# A nanobody on the helical face of a chorismate mutase domain

The surface covered by this nanobody was mostly helical: two stretches of helix and the short loop between them, with exposed hydrophobic side chains set among polar ones. It belonged to a chorismate mutase domain-containing protein from Fructilactobacillus lindneri. Every structure and outcome described here came from computation, and none was measured in an experiment.

Target sequence: MSELNAWRTQIDEIDEQLLTLLHQRFKIAQEIARYKQHHQLPILNQGREMEVLQHVNLATTDASEQEHLSSIYQKIMAETRQSETDKGE

Starting nanobody: QVQLQESGGGLVQAGGSLRLSCAASGTTDGILLMGWYRQAPGKEREFVAAIISSGYSRYADSVKGRFTISRDNAKNTVYLQMNSLKPEDTAVYYCAVQRLNGVTQKISRYWGQGTQVTVSS

Computed backbone of the complex, before any changes:
Amino acid sequence: MSELNAWRTQIDEIDEQLLTLLHQRFKIAQEIARYKQHHQLPILNQGREMEVLQHVNLATTDASEQEHLSSIYQKIMAETRQSETDKGE
Amino acid sequence: QVQLQESGGGLVQAGGSLRLSCAASGTTDGILLMGWYRQAPGKEREFVAAIISSGYSRYADSVKGRFTISRDNAKNTVYLQMNSLKPEDTAVYYCAVQRLNGVTQKISRYWGQGTQVTVSS
């Protein structure tokens, strides 16, 4: 019982850090979107998103972890694009 | 959809060198990662090295400084230069590719049939 509570506390602490980093990432993405709008650049950069996924897959050697992290990052990037599209109207 | 053609395995004395090649063909758009794994008899398949299109690479600790991975992006071919070979490097070496399907957004892993590397003492 106490081990389970300790692990849940560790997860909660990790999640707080993860949310902080995601918030910062979305804020930087907003700055990039404003720059792209000012310079008339497209919102989607397929080359950059492929590069991000390449690094995600290089970061670990476990096939299952690579798949899960790739799926997570695909969602992060999809939500970021949707946020930029809503504001770029 | 991705076909992998491996070559370069063989028998070599300890301290020797071999160079493995793996050419990817078929549906090669969306390749995220190319790499090598190996499996010795009675052991689990283990990571050796991987490389992305920019040239950034990662190595297993057991091969750092002895093996060098490289790729030719135009030919979709990955290479493994294996120097200072040891009997412990004896294994079947498998080429692996991870590819993103741009339509379905699904990521798939493809394996070669493997090439035998045997290092004699």
């Amino acid at each position: 019982m106490s081990e389970l509570n300790a692990w849940r506390t560790q997860i909660d602490e990790i999640d707080e850090q993860l949310l902080t980093l995601l918030h910062q990432r979305f804020k930087i993405a907003q700055e990039i979107a404003r720059y792209k709008q000012h310079h008339q650049l497209p919102i989607l950069n397929q080359g950059r998103e492929m590069e991000v996924l390449q690094h995600v897959n290089l970061a670990t050697t476990d096939a299952s972890e690579q798949e899960h992290l790739s799926s997570i990052y695909q969602k992060i990037m999809a939500e970021t694009r949707q946020s930029e599209t809503d504001k770029g109207e | 959809q991705v076909q992998l053609q491996e070559s370069g395995g063989g028998l070599v004395q300890a301290g020797g060198s071999l160079r493995l090649s793996c050419a990817a063909s078929g549906t090669t758009d969306g390749i995220l990662l190319m790499g090598w794994y190996r499996q010795a008899p009675g052991k689990e398949r283990e990571f050796v090295a991987a490389i992305i299109s920019s040239g950034y690479s990662r190595y297993a600790d057991s091969v750092k400084g002895r093996f060098t991975i490289s790729r030719d992006n135009a030919k979709n071919t990955v290479y493994l230069q294996m120097n200072s070979l040891k009997p412990e490097d004896t294994a079947v070496y498998y080429c692996a590719v991870q590819r993103l399907n741009g339509v379905t957004q699904k990521i798939s892993r493809y394996w070669g049939q493997g090439t035998q590397v045997t290092v004699s003492s």

Residues are numbered sequentially along each chain, without an antibody numbering scheme. At the start, the binder's CDR1 and CDR2 lay along target M50 to A59, its framework met target T61, and its CDR3 reached from target M50 and N57 across to A63, Q66 and Q74. Each mutant carried changes in the binder and was compared with the parent sequence, meaning the best design up to that point.

## The three loops against the helices

The first mutant was G30V/S53L. In CDR1, G30 had grazed target M50, while in CDR2, S53 had hydrogen-bonded to target Q54. When it came to this pair, predicted binding got far worse. No reliable placement on the target emerged. Leucine lacks serine's hydroxyl, so a lost bond may have contributed, though valine's share was unknown.

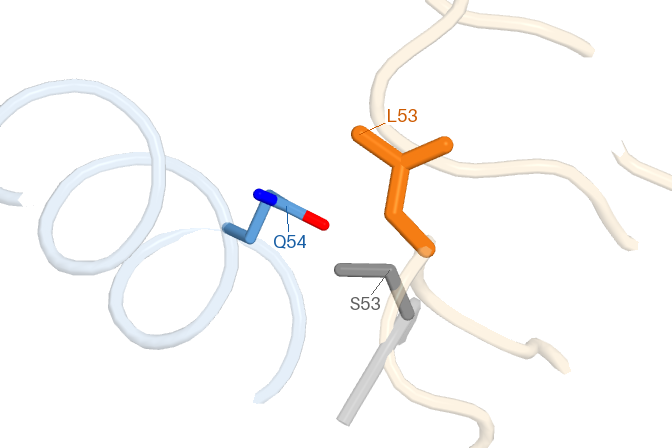
S53L beside target Q54, with the old side chain gray, the new one orange and the target blue. Here and below, any dashes link polar atoms that lie close in one sampled model; the text goes by what most predictions agree on, which may be fewer bonds.

L33S/L100M altered CDR1 L33, which had rested on target N57 and L58, and CDR3 L100, which had rested on target M50. Per the model, binding moved upward, and this mutant became the parent sequence. S33 hydrogen-bonded to target N57, M100 lay against target L53 and Q74, and the backbones of binder I31 and S53 gained bonds to target Q54. A small polar residue at 33 may have let CDR1 settle closer, but neither change was tested alone.

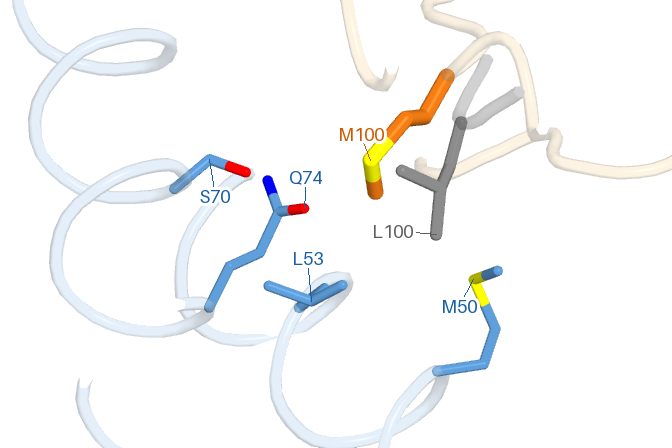
L100M with target M50, L53, S70 and Q74.

Y56R/S57L lay within CDR2, where Y56 had leaned on target H55 and S57 had skimmed target L58. The short version: likely worse binding. The binder shifted, and CDR1 lost contacts with target L53, Q54 and N57. R56 formed a salt bridge with target E51 but also approached the like charge of target R48, which may have offset the benefit. Binder L57 found no lasting partner.

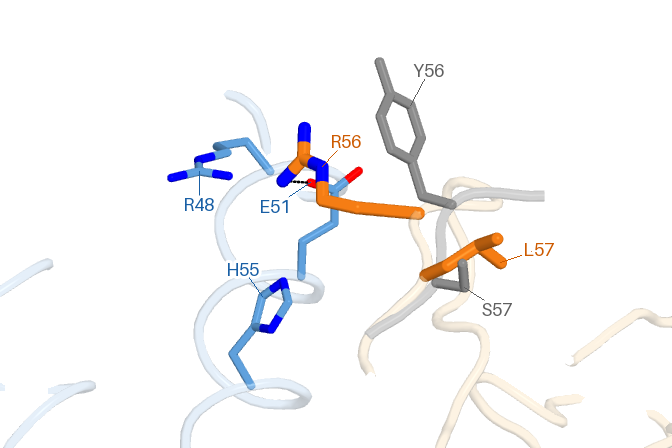
Y56R/S57L with target R48, E51 and H55, the old binder laid onto the new pose.

## CDR2 and its surroundings

S57V/R58I replaced the lightly engaged S57 along with R58, which had contacted target L58 and T60 and hydrogen-bonded to the backbone of target L58 and A59. Here, modelled binding got far worse, and the complex could not be placed with confidence. Arginine can donate hydrogen bonds to carbonyls exposed at a helix end, whereas isoleucine's side chain cannot, which offered a plausible explanation.

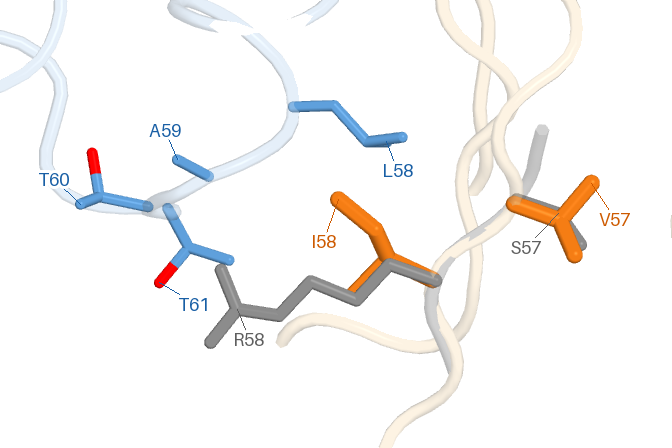
R58I/S57V laid onto the earlier design's pose, with target L58, A59, T60 and T61.

In A50Y/M100Q, CDR2 A50 had just reached target L58, and M100 had contacted target L53 and Q74. The model put binding far below that of the parent sequence and gave no dependable arrangement. Tyrosine may have crowded a tight space, or glutamine may have been too polar beside target L53.

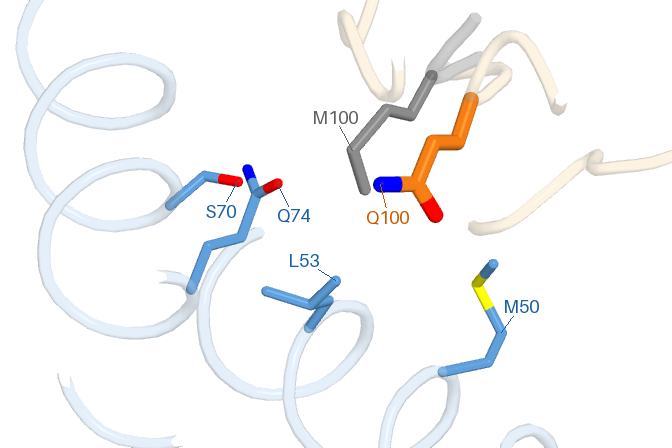
M100Q laid onto the earlier design's pose, with target M50, L53, S70 and Q74.

S33Q/S53Y enlarged two serines, which had hydrogen-bonded to target N57 and Q54, respectively. In short, binding was likely far worse. Q33 still contacted target N57 and bonded to its backbone, but Y53 only brushed target Q54, and binder L32 lost its contact with target N57. These sites seemed to leave little room for larger side chains.

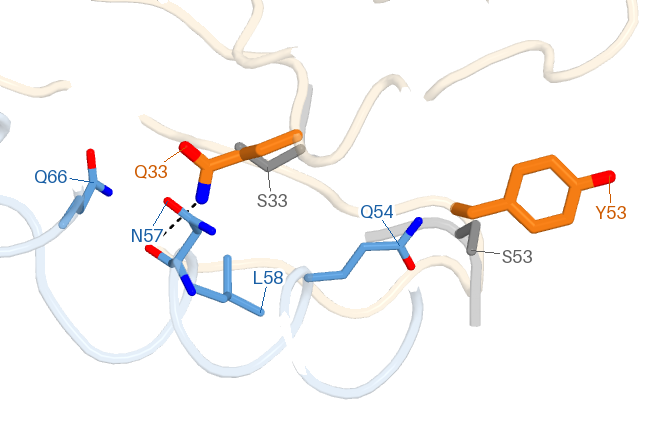
S33Q/S53Y with target Q54, N57, L58 and Q66.

S54E/R58H changed CDR2 S54, at the fringe of target Q54 and H55, and R58, with its bonds to the target backbone. For this mutant, predicted binding got far worse. The binder's position became uncertain. Histidine is shorter than arginine and usually uncharged, so it may have served the carbonyls poorly, although the added glutamate could also have mattered.

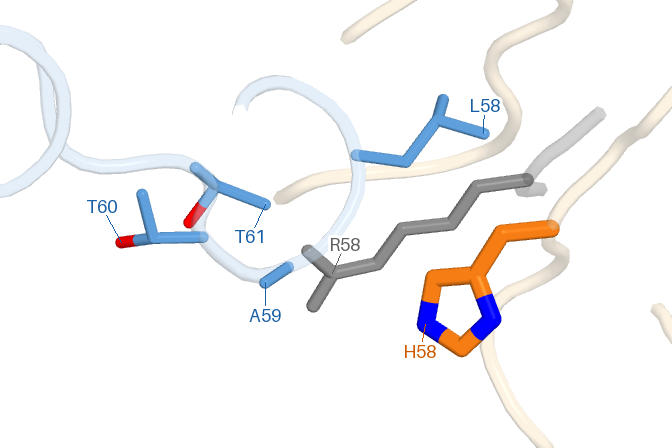
R58H with target L58, A59, T60 and T61.

## Around target M50 and Q74

G30L/Q105K involved G30, scarcely in touch with target M50, and CDR3 Q105, which had lain against target Q74. Computed binding moved upward, and both changes entered the parent sequence. L30 now rested on target M50, as did binder L32, while K105 contacted target Q74 and bonded to it through its own backbone. Covering the exposed methionine was a plausible gain, though the two contributions could not be separated.

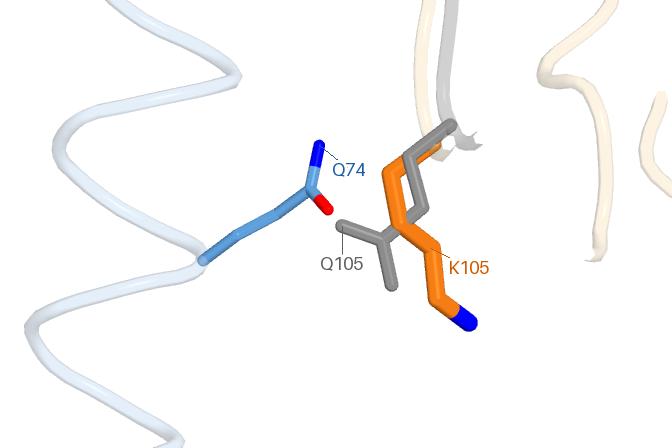
Q105K beside target Q74.

L32I/S54L altered L32, which had nestled among target M50, L53, Q54 and N57, and S54, which had grazed target H55. The verdict was likely far worse binding, with no trustworthy model of the complex. Isoleucine branches closer to the backbone than leucine and may have fitted that niche badly. The bulkier residue at 54 was another candidate.

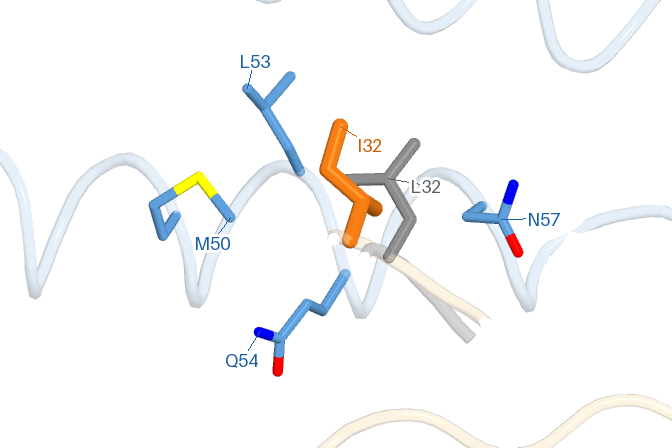
L32I with target M50, L53, Q54 and N57.

S33Y/R58M replaced S33, bonded to target N57, and R58, by then resting on target L58 and bonded to the backbone of target A59. With these changes, predicted binding got far worse, and no convincing placement was found. Methionine kept much of arginine's length without its charge or donors, and tyrosine may have overfilled the serine's site.

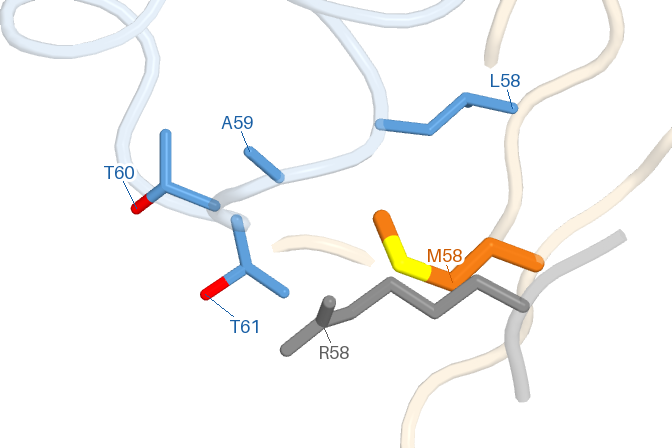
R58M with target L58, A59, T60 and T61.

M100E/R109E put two acids into CDR3. M100 had contacted target L53, and R109 had lain on target A63, bonding to its backbone and to target Q66. Per the model, binding moved sharply downward. E100 bonded to target Q74, but E109 hardly reached target A63 or Q66, and binder I107 lost its hold on target E67. Negative charge was probably unwelcome near that glutamate, and E109 could not replace arginine as a donor.

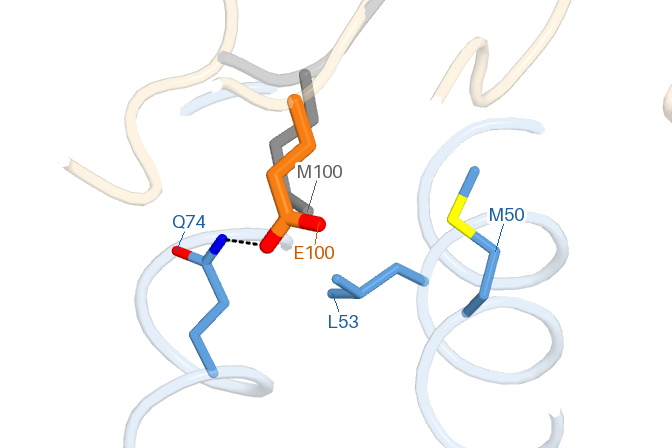
M100E with target M50, L53 and Q74.

## The flanks of the interface

I31K/Y56L changed CDR1 I31, whose backbone had bonded to target Q54, and Y56, which had leaned on target H55. The short version: likely far worse binding. K31 kept the backbone bond, but L56 only skimmed target H55 and L58, and CDR3 contacts with target E67 and Q74 weakened. Losing the aromatic ring against the histidine was a possible cause.

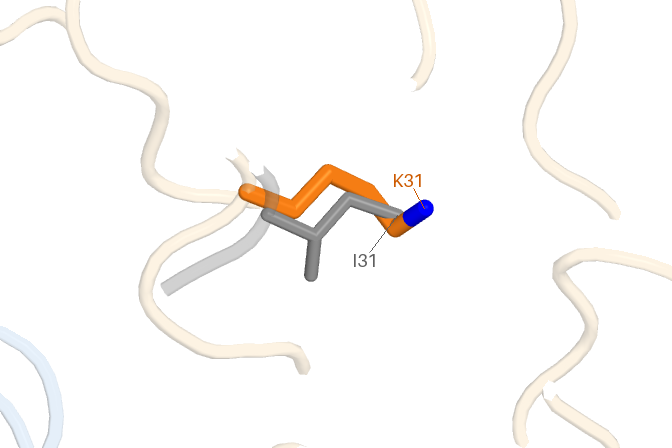
I31K, with no target residue close enough to be drawn.

S33L/K105Q restored two starting residues. S33 had bonded to target N57, and K105 had both contacted and bonded to target Q74. When it came to this reversal, modelled binding got worse. L33 again lay on target N57 and L58, while Q105 kept only the backbone bond. The bond from binder I31 to target Q54 vanished, consistent with serine at 33 helping to seat CDR1.

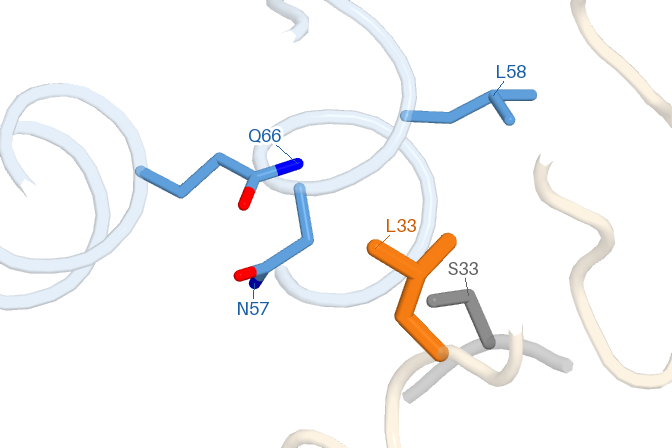
S33L with target N57, L58 and Q66.

L32F/I107T altered L32, in its niche among target M50, L53, Q54 and N57, and CDR3 I107, which had rested on target E67 and bonded to it through the backbone. Computed binding fell far below that of the parent sequence, and the placement became unreliable. Phenylalanine may have been too large for the niche, while threonine offered less nonpolar surface than isoleucine.

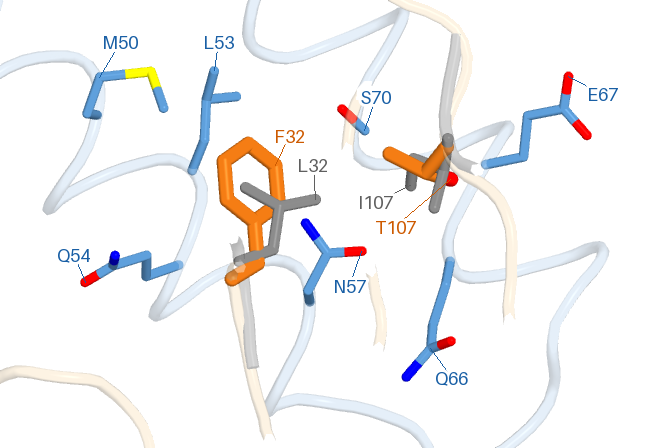
L32F/I107T with target M50, L53, Q54, N57, Q66, E67 and S70.

M100L/G102E changed M100, which had contacted target L53, and CDR3 G102, which had no regular target partner. In brief, binding was likely better, and this became the parent sequence. L100 only brushed target M50, L53 and Q74, and E102 had no stable contact. Binder I107 gained contact with target Q66, but L32 and K105 each lost some packing. The contacts did not explain the improvement.

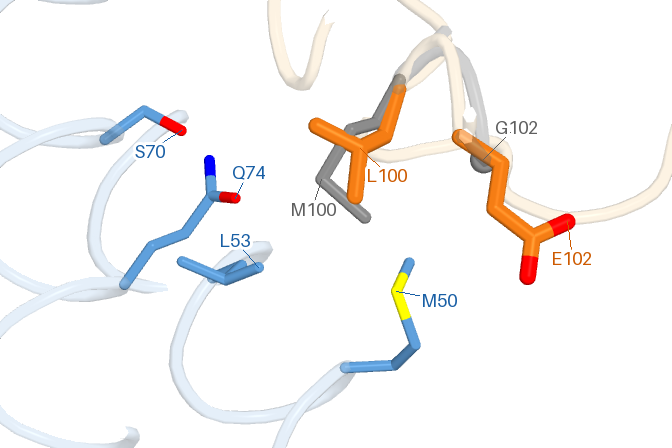
M100L/G102E with target M50, L53, S70 and Q74.

## Backbone bonds and their neighbors

S57V/R58K changed S57, at the edge of target L58, and R58, which had rested on that leucine and bonded to the backbone of target A59. Here, predicted binding stayed about where it was, and the parent sequence was retained. V57 remained peripheral, while K58 lay on target L58 and T61 without the backbone bond. Length and positive charge therefore seemed more important than that particular bond. The result also pointed toward isoleucine as the problem in S57V/R58I, although the parent sequence had differed.

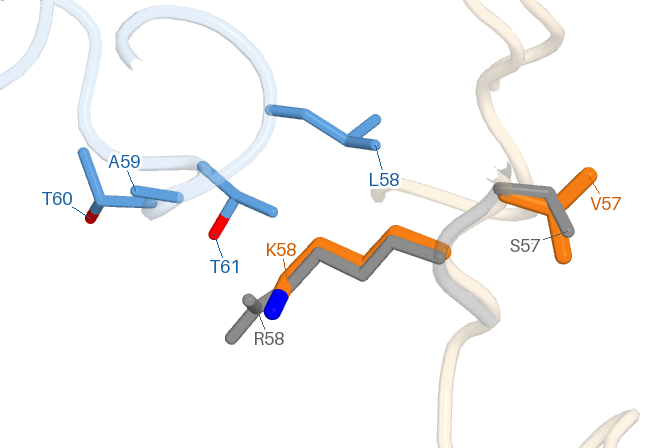
R58K/S57V with target L58, A59, T60 and T61.

L30I/I51M altered L30, which had covered target M50, and CDR2 I51, which had scarcely met target L58. Per the model, binding moved downward. Both new residues kept those contacts, but binder L32 lost its contact with target Q54. A small disturbance of the loops was possible, though the cause remained unclear.

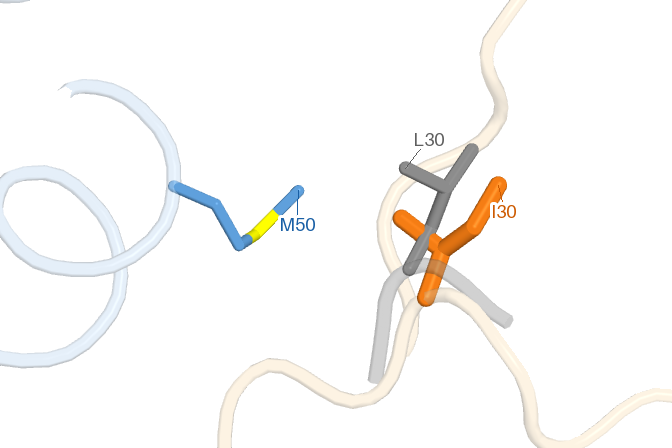
L30I beside target M50.

I31W/I107N replaced I31, backbone-bonded to target Q54, and I107, which had rested on target Q66 and E67 with a backbone bond to the latter. The short version: likely worse binding. Both backbone bonds survived, and N107 added a hydrogen bond to target S70. However, it no longer lay on target Q66, and binder L32 lost contact with target Q54. The new bond apparently did not repay the lost packing.

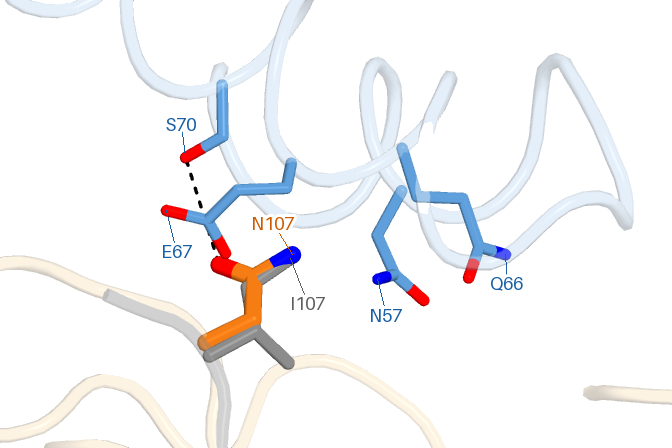
I107N with target N57, Q66, E67 and S70.

## What the surface asked of a binder

The best design overall came from the M100L/G102E mutant and differed from the start by G30L/L33S/G102E/Q105K, position 100 having returned to leucine. It was predicted to bind far better than the starting nanobody, with moderate confidence in the modelled interface.

Final nanobody: QVQLQESGGGLVQAGGSLRLSCAASGTTDLILSMGWYRQAPGKEREFVAAIISSGYSRYADSVKGRFTISRDNAKNTVYLQMNSLKPEDTAVYYCAVQRLNEVTKKISRYWGQGTQVTVSS

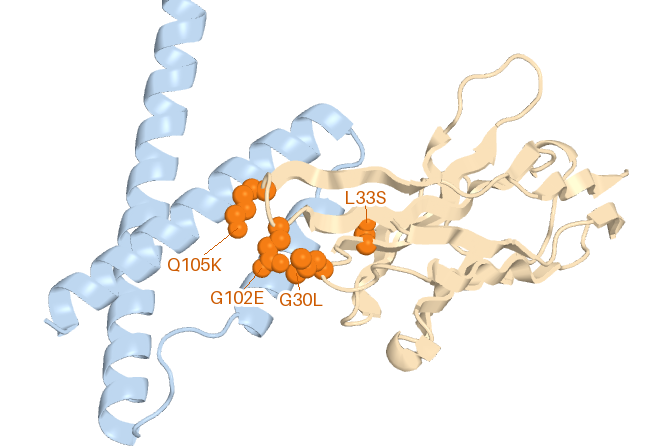
The final complex, with the target pale blue, the binder pale orange and side chains that differ from the start as orange spheres.

Because changes came in pairs, the preferences at single positions remained inferences. In CDR1, the predictions favored leucine at 30 over target M50, leucine at 32 among target L53, Q54 and N57, and a small serine at 33 bonding to target N57. In CDR2, they favored serine at 53 for target Q54, an aromatic residue at 56 against target H55, and a long, positive side chain at 58 beside target L58. Binder I52, F47 and Q98 also contacted the target but were never varied.

In CDR3, the favored designs had a hydrophobic residue at 100, lysine at 105 by target Q74, isoleucine at 107 over target Q66 and E67, and arginine at 109 for target A63 and Q66. Glutamate at 102 accompanied a predicted gain without an evident contact. The predictions argued against bulk at 33, 50, 53 and 54, reshaping L32, replacing I31, removing the charge at 58, and putting polar or acidic residues at 100 and 107 or an acid at 109.